The starting design is a 115-residue nanobody modelled against a bacterial cysteine-rich domain-containing protein. All structures and binding outcomes here are computer predictions, not measurements.

Target sequence: MHPLIDKQTVKLIRQTGATFANAPDRKEILEQHGLPCDQKAENVIVTGCQILPAMPRVLQALAWVFDRAGFSYTFLSEEYCCGNNLYRPAIKAKDQEALAECQDLSKAFVEQNINKARQLGASRLVIFCSPCYPIYKHAFPDENIVFYPTAIEECLPSLERDMDIDYYAGCYRLHKKFAPVPMDLKGVSKCFSKIKGLGVHSISAPQCCYKPEGAAHMMNSVQTRTMVHVCTGCYFQALMNAPKDEKEPLNILMLPEFIDNILQEAKS

Starting nanobody: QVQLVESGGALVQPGGSLRLSCAASGFPFGFWETRWYRQAPGKEREWVAGMNPFTGSTSYEDSVKGRFTISRDDARNTVYLQMNSLKPEDTAVYYCNVIMDFDYWGQGTQVTVSS

Co-folded model of the target and the binder:
């Protein structure tokens, strides 16, 4: 194995599918939150390693959006990490041999999830984890793989809501370094366009929000009381940097949570 | 900015004990795994210990099991490595690392076990 590749992370992904030892039992979390797992379905939802144990409510919101539309989906009780965390030393060093080996490892990891999806009769993978998307598309370009806002858009009727939001567009420049595949973000703008009366202020990301300048730019660019994210990592960073002890705190949501709120308000 | 600062390294006799600290800042500490690694002169960096950020479950490299304990103080954003029954082969620079969108390492702290 190339010296730039973290042997411990590879070992853990091979043994458990996750990047930590003694990873939380995915099946237990899914069941506790009423999320279907390992069911025959048209779509398999690939969550990534972080969102399910950290913020299962985001996936519940996604599931509620899907359920309202009769969308056929399931999660996996055993999901292999795409291995995006392995890539960063190779990218930083501009080491093409190490990068190619990371891509080969990722192909083996993500193939496990594709095979499970086929066994469940699924014809499509819906990727929630944003850095996973280019890895999947690069490894298996002929498979039916979409980024999750596309699946949300398919579930939406025409809606009306007179409000303004901030959308943090994110910094997807790093994702291009994993594989030469662009992010598929058309579903995000299509979701917003189905909501008549919605004003969207897009916040660009000239720098990573994990740098001080990027975090400051993200928070200083806020113009409304609602900030919508599509990437888990950006969402976590926004939550950390949100002002505390305010009477009207900034409402920081992942896209599924925002859409579920709109749909629930339309019923009432 | 993401920062990891290791401290507590020292010269110690075989059989002695040390407690290393890793102070973390600039990222959501409770959402990302923090690990301890070590690197002896002329060798590759090797994993030593890790802690699941959600459950607190710990794991260890075989040569340190029963001697080293990783722990965490969320209020102080700090990870610790308690090292007992130290051996000369534990001599290394010890690093903490966080795994997320960017791979971040501290500057390291030197541990020397020598009589």
């Amino acid at each position: 194995m190339h010296p730039l590749i973290d042997k411990q992370t590879v070992k853990l992904i091979r043994q458990t599918g996750a990047t930590f030892a003694n990873a939380p039992d995915r099946k237990e979390i899914l069941e506790q939150h009423g999320l279907p797992c390992d069911q025959k379905a048209e779509n398999v939802i690939v969550t990534g390693c972080q969102i399910l144990p950290a913020m299962p409510r985001v996936l519940q919101a996604l599931a509620w959006v899907f359920d309202r539309a009769g969308f056929s989906y399931t999660f996996l009780s055993e999901e292999y990490c795409c291995g995006n965390n392995l890539y960063r030393p190779a990218i930083k060093a501009k080491d093409q041999e190490a990068l190619a080996e990371c891509q080969d490892l990722s192909k083996a990891f993500v193939e496990q999830n594709i095979n499970k999806a086929r066994q469940l009769g699924a014809s499509r993978l819906v990727i929630f984890c944003s850095p996973c998307y280019p890895i999947y598309k690069h490894a298996f370009p002929d498979e039916n793989i979409v980024f999750y806002p596309t699946a949300i858009e398919e579930c939406l009727p025409s809606l009306e809501r007179d409000m303004d939001i901030d959308y943090y567009a994110g910094c997807y420049r790093l994702h291009k370094k994993f594989a030469p595949v662009p992010m598929d973000l058309k579903g995000v703008s299509k979701c917003f366009s189905k909501i008549k009366g919605l004003g969207v202020h897009s916040i660009s990301a000239p720098q990573c929000c994990y740098k001080p300048e990027g975090a400051a730019h993200m928070m200083n660019s806020v113009q409304t009381r609602t900030m919508v994210h599509v990437c888990t990592g950006c969402y976590f960073q926004a939550l950390m940097n949100a002002p505390k002890d305010e009477k009207e705190p900034l409402n920081i949501l992942m896209l599924p949570e925002f859409i579920d709120n709109i749909l629930q308000e339309a019923k009432s | 900015q993401v920062q990891l600062v290791e401290s507590g390294g020292a010269l110690v006799q075989p059989g002695g004990s040390l407690r290393l600290s890793c102070a973390a800042s600039g990222f959501p500490f409770g959402f990302w795994e923090t690990r301890w690694y070590r690197q002896a002169p002329g060798k590759e960096r090797e994993w030593v210990a890790g802690m699941n950020p959600f459950t607190g479950s710990t794991s260890y490299e075989d040569s340190v099991k029963g001697r080293f304990t990783i722990s965490r103080d969320d209020a102080r954003n700090t990870v610790y490595l308690q090292m007992n029954s130290l051996k000369p082969e534990d001599t290394a620079v010890y690093y903490c690392n966080v795994i997320m969108d960017f791979d971040y390492w501290g500057q390291g702290t030197q541990v020397t076990v020598s009589s």

Numbering runs sequentially along each chain and follows no antibody scheme. In CDR1, F31 and W32 lie against target F236, while R35 forms a salt bridge with target D6. CDR2 covers target F20 and N22, and CDR3 meets target N85, R88 and Y210. Framework residues Y37, E44 and W47 reach target D6, K7 and Q8, respectively. Each mutant is built on the best design so far, called the template.

## Mutant 1

P28->T, T58->S and M100->A together are predicted to stabilize the complex, and this mutant becomes the template. Binder P28 rests against target Y210, F236, Q237 and M240, whereas T28 only grazes M240. Position 58 loses its backbone hydrogen bond to target N22. A100 keeps the backbone bond to target R88 but leaves target Y210, which binder W32 and D101 now contact. Smaller side chains may let the loops resettle, though the contacts do not clearly explain the gain.

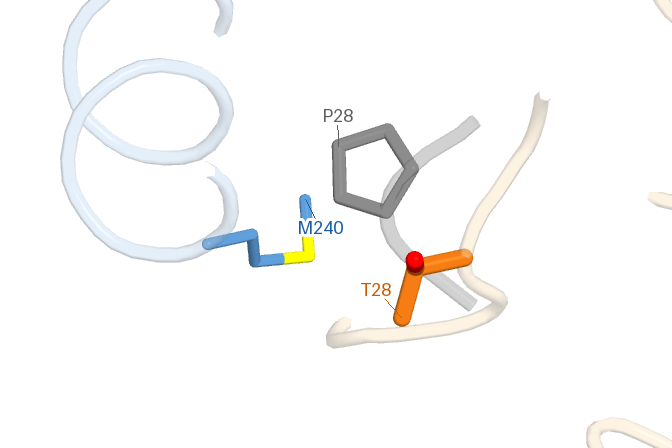
P28->T near target M240, with the old binder laid onto the new pose, the old side chain gray, the new one orange and the target blue. Only one of the repeated predictions is pictured each time, with dashes for its possible hydrogen bonds; a bond that most other predictions lack is treated as absent in the text.

## Mutant 2

Predicted binding is weaker with F54->L, A100->P and Y104->F. In the template, F54 sits among target F20, Q50, P53 and A54, while Y104 has no steady partner. The mutant cannot be placed reliably. Leucine may fill the ring's space less well, or proline may distort the backbone that bonds to target R88.

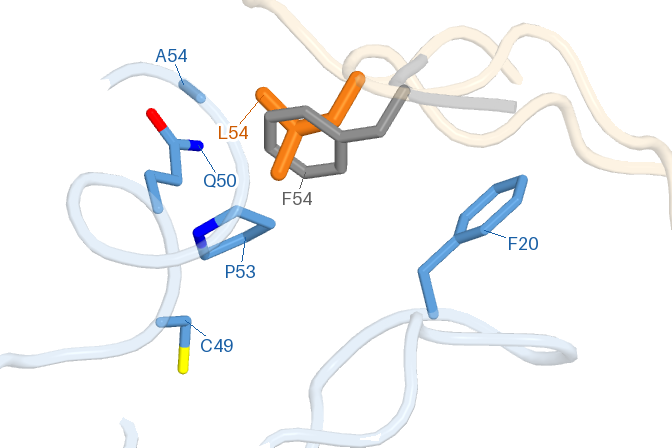
F54->L among target F20, Q50, P53 and A54.

## Mutant 3

R35->L, S57->N and I99->L are strongly disfavored by the calculation, which finds no dependable arrangement. Besides its salt bridge, binder R35 hydrogen-bonds to target T9 and the T19 backbone. A leucine side chain can do none of this, making it a likely cause. Disturbing S57 at target N22 or I99 at target N85 could also contribute.

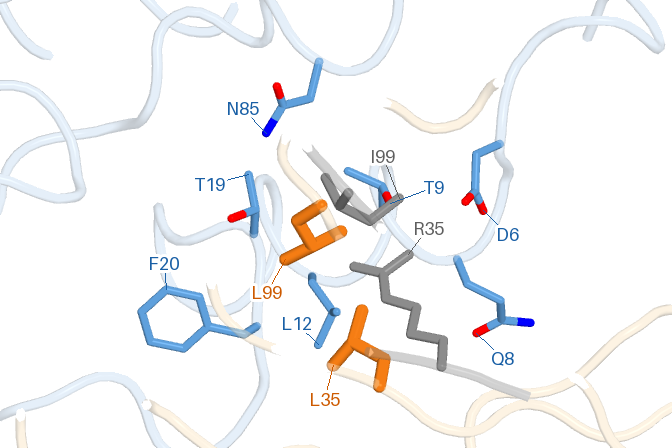
I99->L and R35->L with target D6, T9, T19 and N85.

## Mutant 4

F54->Y, D101->E and F102->W give a much poorer predicted binder. In the template, D101 forms a salt bridge with target R88, F102 touches target C208 and Y210, and F54 occupies a largely nonpolar patch. Each replacement adds bulk, so crowding is plausible, but the new contacts are too uncertain to confirm it.

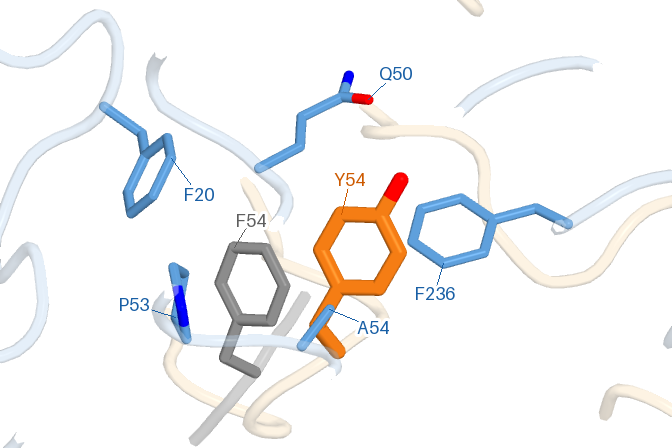
F54->Y beside target F20, Q50, P53, A54 and F236.

## Mutant 5

The combination of T28->P, T34->S and D103->Q is expected to hurt binding. Template T28 brushes target M240, T34 makes no steady contact, and D103 lies against target P89. With no trustworthy pose, the cause stays open, although losing a negative charge near target R88 is one possibility.

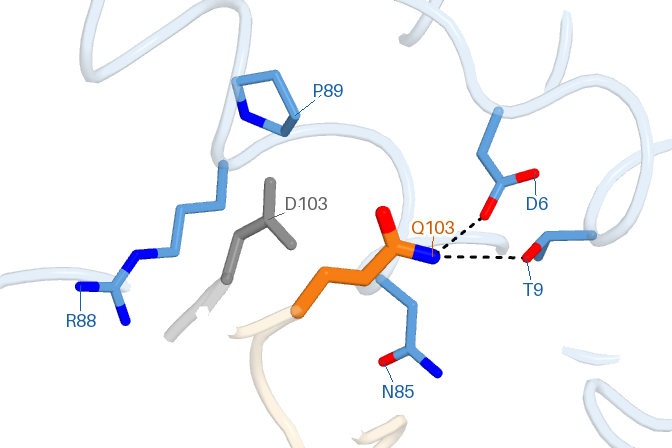
D103->Q near target N85, R88 and P89.

## Mutant 6

F29->L, S58->T and A100->G are predicted to destabilize the complex, and their placement is unresolved. Template F29 has no steady target contact, and S58 only skims target N22. Glycine might loosen the backbone that bonds to target R88, but the contacts offer no firm explanation.

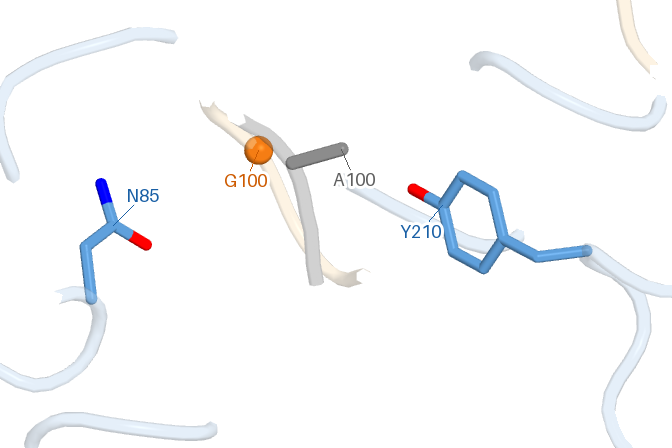
A100->G with target N85 and Y210.

## Mutant 7

With S57->R, I99->V and F102->L, predicted binding is much stronger, and all three enter the template. R57 rests against target N22 in place of serine's hydrogen bond. V99 keeps the contact with target N85 and adds target T19, while L102 gives up target C208 and Y210. Elsewhere, binder E33 gains a hydrogen bond to the target A21 backbone, and the binder D103 backbone gains one to target K92. A slimmer CDR3 may seat better, though no replacement is tested alone.

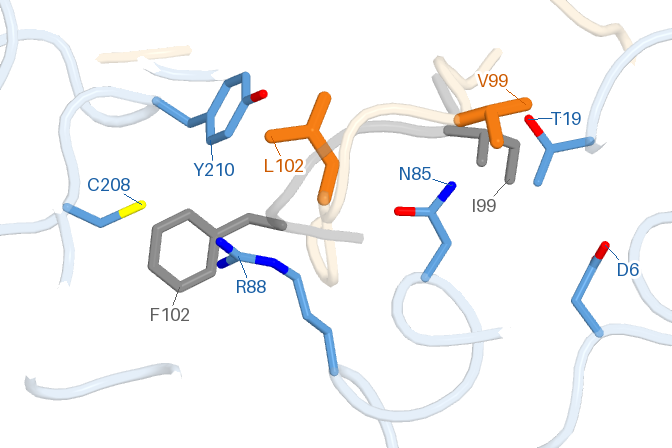
F102->L and I99->V with target T19, N85, C208 and Y210.

## Mutant 8

R57->S, D103->E and Y104->W leave predicted binding about the same, so the template stays. S57 recovers its hydrogen bond to target N22. E103 meets target R88 and K92 just as aspartate does, and neither aromatic residue at 104 engages the target steadily. The similar contacts fit the similar outcome.

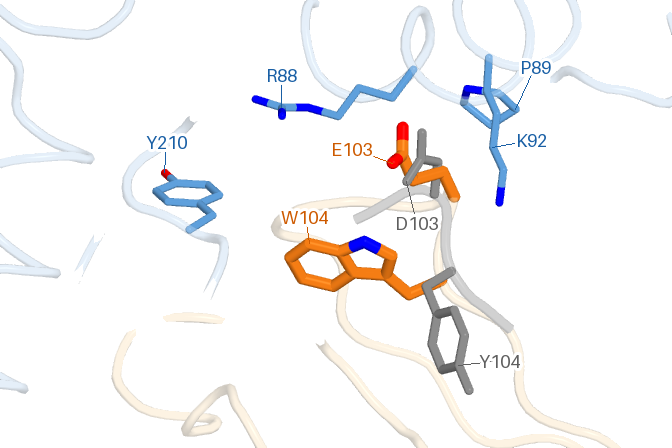
D103->E and Y104->W near target R88, P89, K92 and Y210.

## Mutant 9

The calculation favors R57->S, D101->T and D103->E, which are carried forward. S57 again hydrogen-bonds to target N22. Binder D101 by now only brushes target R88, and T101 has no steady contact. E103 keeps the backbone bond to target K92 and adds a salt bridge with R88. Mutant 8 shares S57 and E103 without that bridge, so removing the nearby acid at 101 may free R88 for glutamate. The two mutants also differ at 104, which leaves this uncertain.

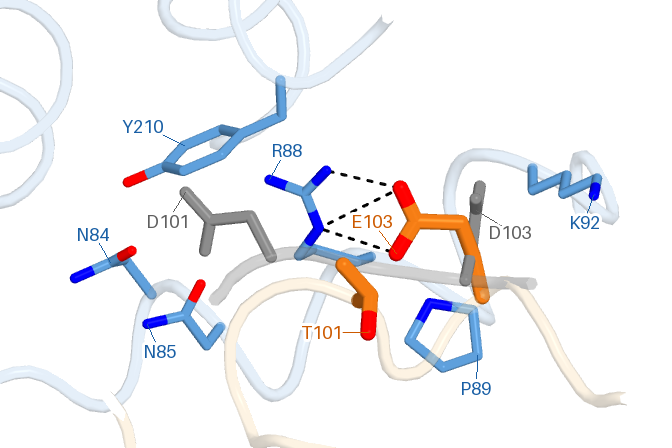
D103->E and D101->T around target N85, R88, K92 and Y210.

## Mutant 10

F31->Y, R35->Y and P53->L are expected to hurt greatly, and no reliable pose emerges. Template F31 nestles against target A54, M55, F236 and M240, a nonpolar surface that may disfavor a hydroxyl. Binder P53 leans on target F20. As in mutant 3, replacing R35 removes the charge that pairs with target D6, a plausible shared cause.

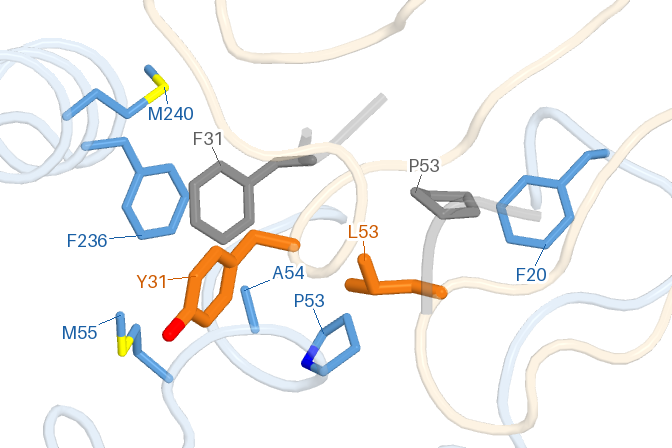
Binder F31->Y and P53->L with target F20, A54, M55, F236 and M240.

## Mutant 11

Predicted binding is far weaker after N52->R, A100->S and T101->K, with the mutant's position left uncertain. Template N52 hydrogen-bonds to the target backbone at A21 and N22, a close fit for which arginine may be too long. Serine adds polarity where A100 now touches target Y210. T101 has no steady partner, but lysine there could repel target R88.

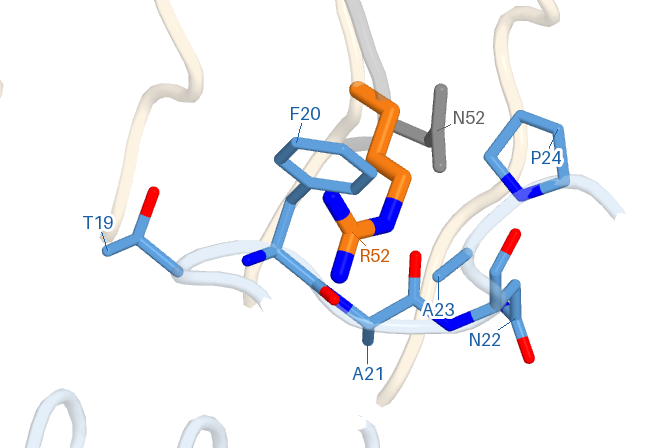
N52->R near target F20, A21 and N22, with the mutant laid onto the template's pose.

## Mutant 12

F31->N, F54->N and Y104->F are predicted to destabilize the complex severely. N31 retains target A54 but loses M55, F236 and M240. N54 loses target F20 and only grazes target P53 and A54. Binder S57 also loses its hydrogen bond, while position 104 stays peripheral. Trading both phenyl rings for small polar amides probably sacrifices important hydrophobic packing.

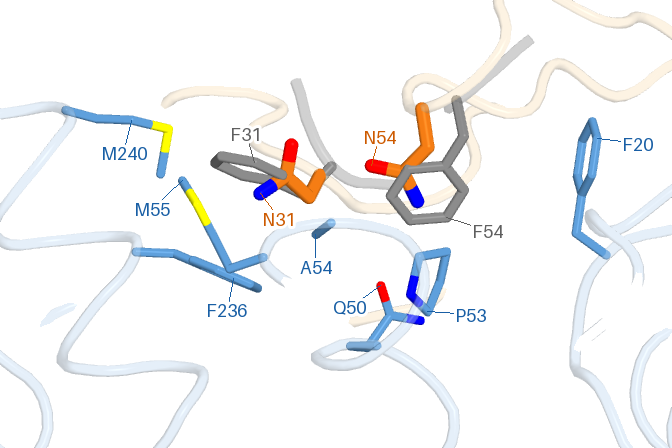
F31->N and F54->N with target F20, A54, M55, F236 and M240.

## Mutant 13

The mutant carrying G26->L, T28->E and V99->A is a far poorer predicted binder. L26 presses against target P212, which glycine only skims, and E28 keeps the contact with target M240 but sets a charge beside that nonpolar residue. A99 gains a backbone hydrogen bond to target N85 yet loses valine's packing against target T9, T19 and N85. An underfilled space, the added charge or lost glycine flexibility could each be responsible.

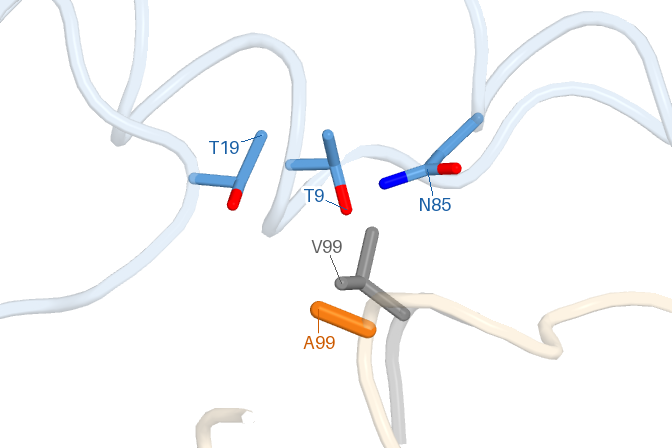
V99->A among target T9, T19 and N85.

## Mutant 14

The calculation heavily disfavors E33->I, S57->K and S59->Y, and yields no settled pose. Template E33 lies against target F20 and hydrogen-bonds to the target A21 backbone, a bond isoleucine's side chain cannot make. S57 bonds to target N22, and S59 lightly touches A21 and N22, so larger residues may crowd this loop.

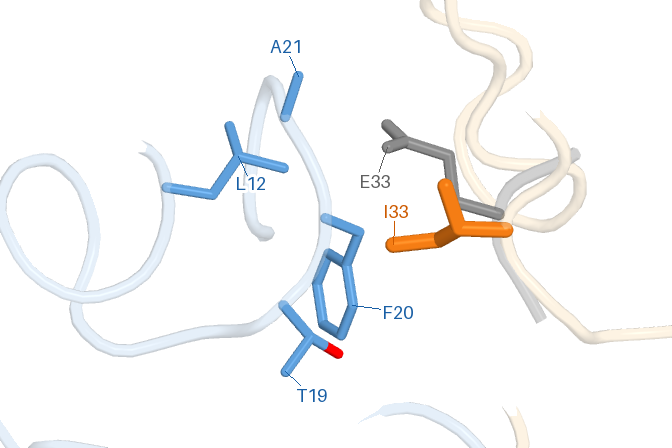
E33->I near target T19, F20 and A21, with the mutant laid onto the template's pose.

## The final design

Mutant 9 is the best design overall, with much stronger predicted binding than the start and a confidently modelled interface. It carries P28->T, T58->S, I99->V, M100->A, D101->T, F102->L and D103->E, with position 57 back to serine.

Final nanobody: QVQLVESGGALVQPGGSLRLSCAASGFTFGFWETRWYRQAPGKEREWVAGMNPFTGSSSYEDSVKGRFTISRDDARNTVYLQMNSLKPEDTAVYYCNVVATLEYWGQGTQVTVSS

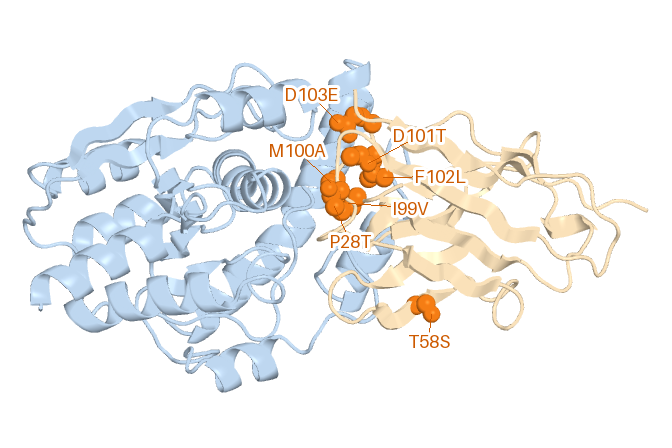
The whole final complex, with the target pale blue, the binder pale orange and side chains that differ from the start as orange spheres.

Because replacements always come in groups, preferences at single positions are inferences. The predictions favor phenylalanine at binder 31 and 54, covering the nonpolar target surface around F20, A54, M55, F236 and M240. They favor arginine at 35 opposite target D6, alongside the unchanged framework contacts of Y37, E44 and W47. The target loop at A21 and N22 suits the hydrogen-bonding side chains of binder E33, N52 and S57.

In CDR3, the favored pattern is modest nonpolar bulk followed by an acid: V99 against target T9, T19 and N85, A100 with its backbone bonded to target R88, L102 now against target D6 and P89, and E103 engaging target R88 and K92. The predictions disfavor combinations that remove R35, put polar groups at 31 or 54, enlarge 52 or 59, shrink 99 to alanine, or place proline, glycine or serine at 100.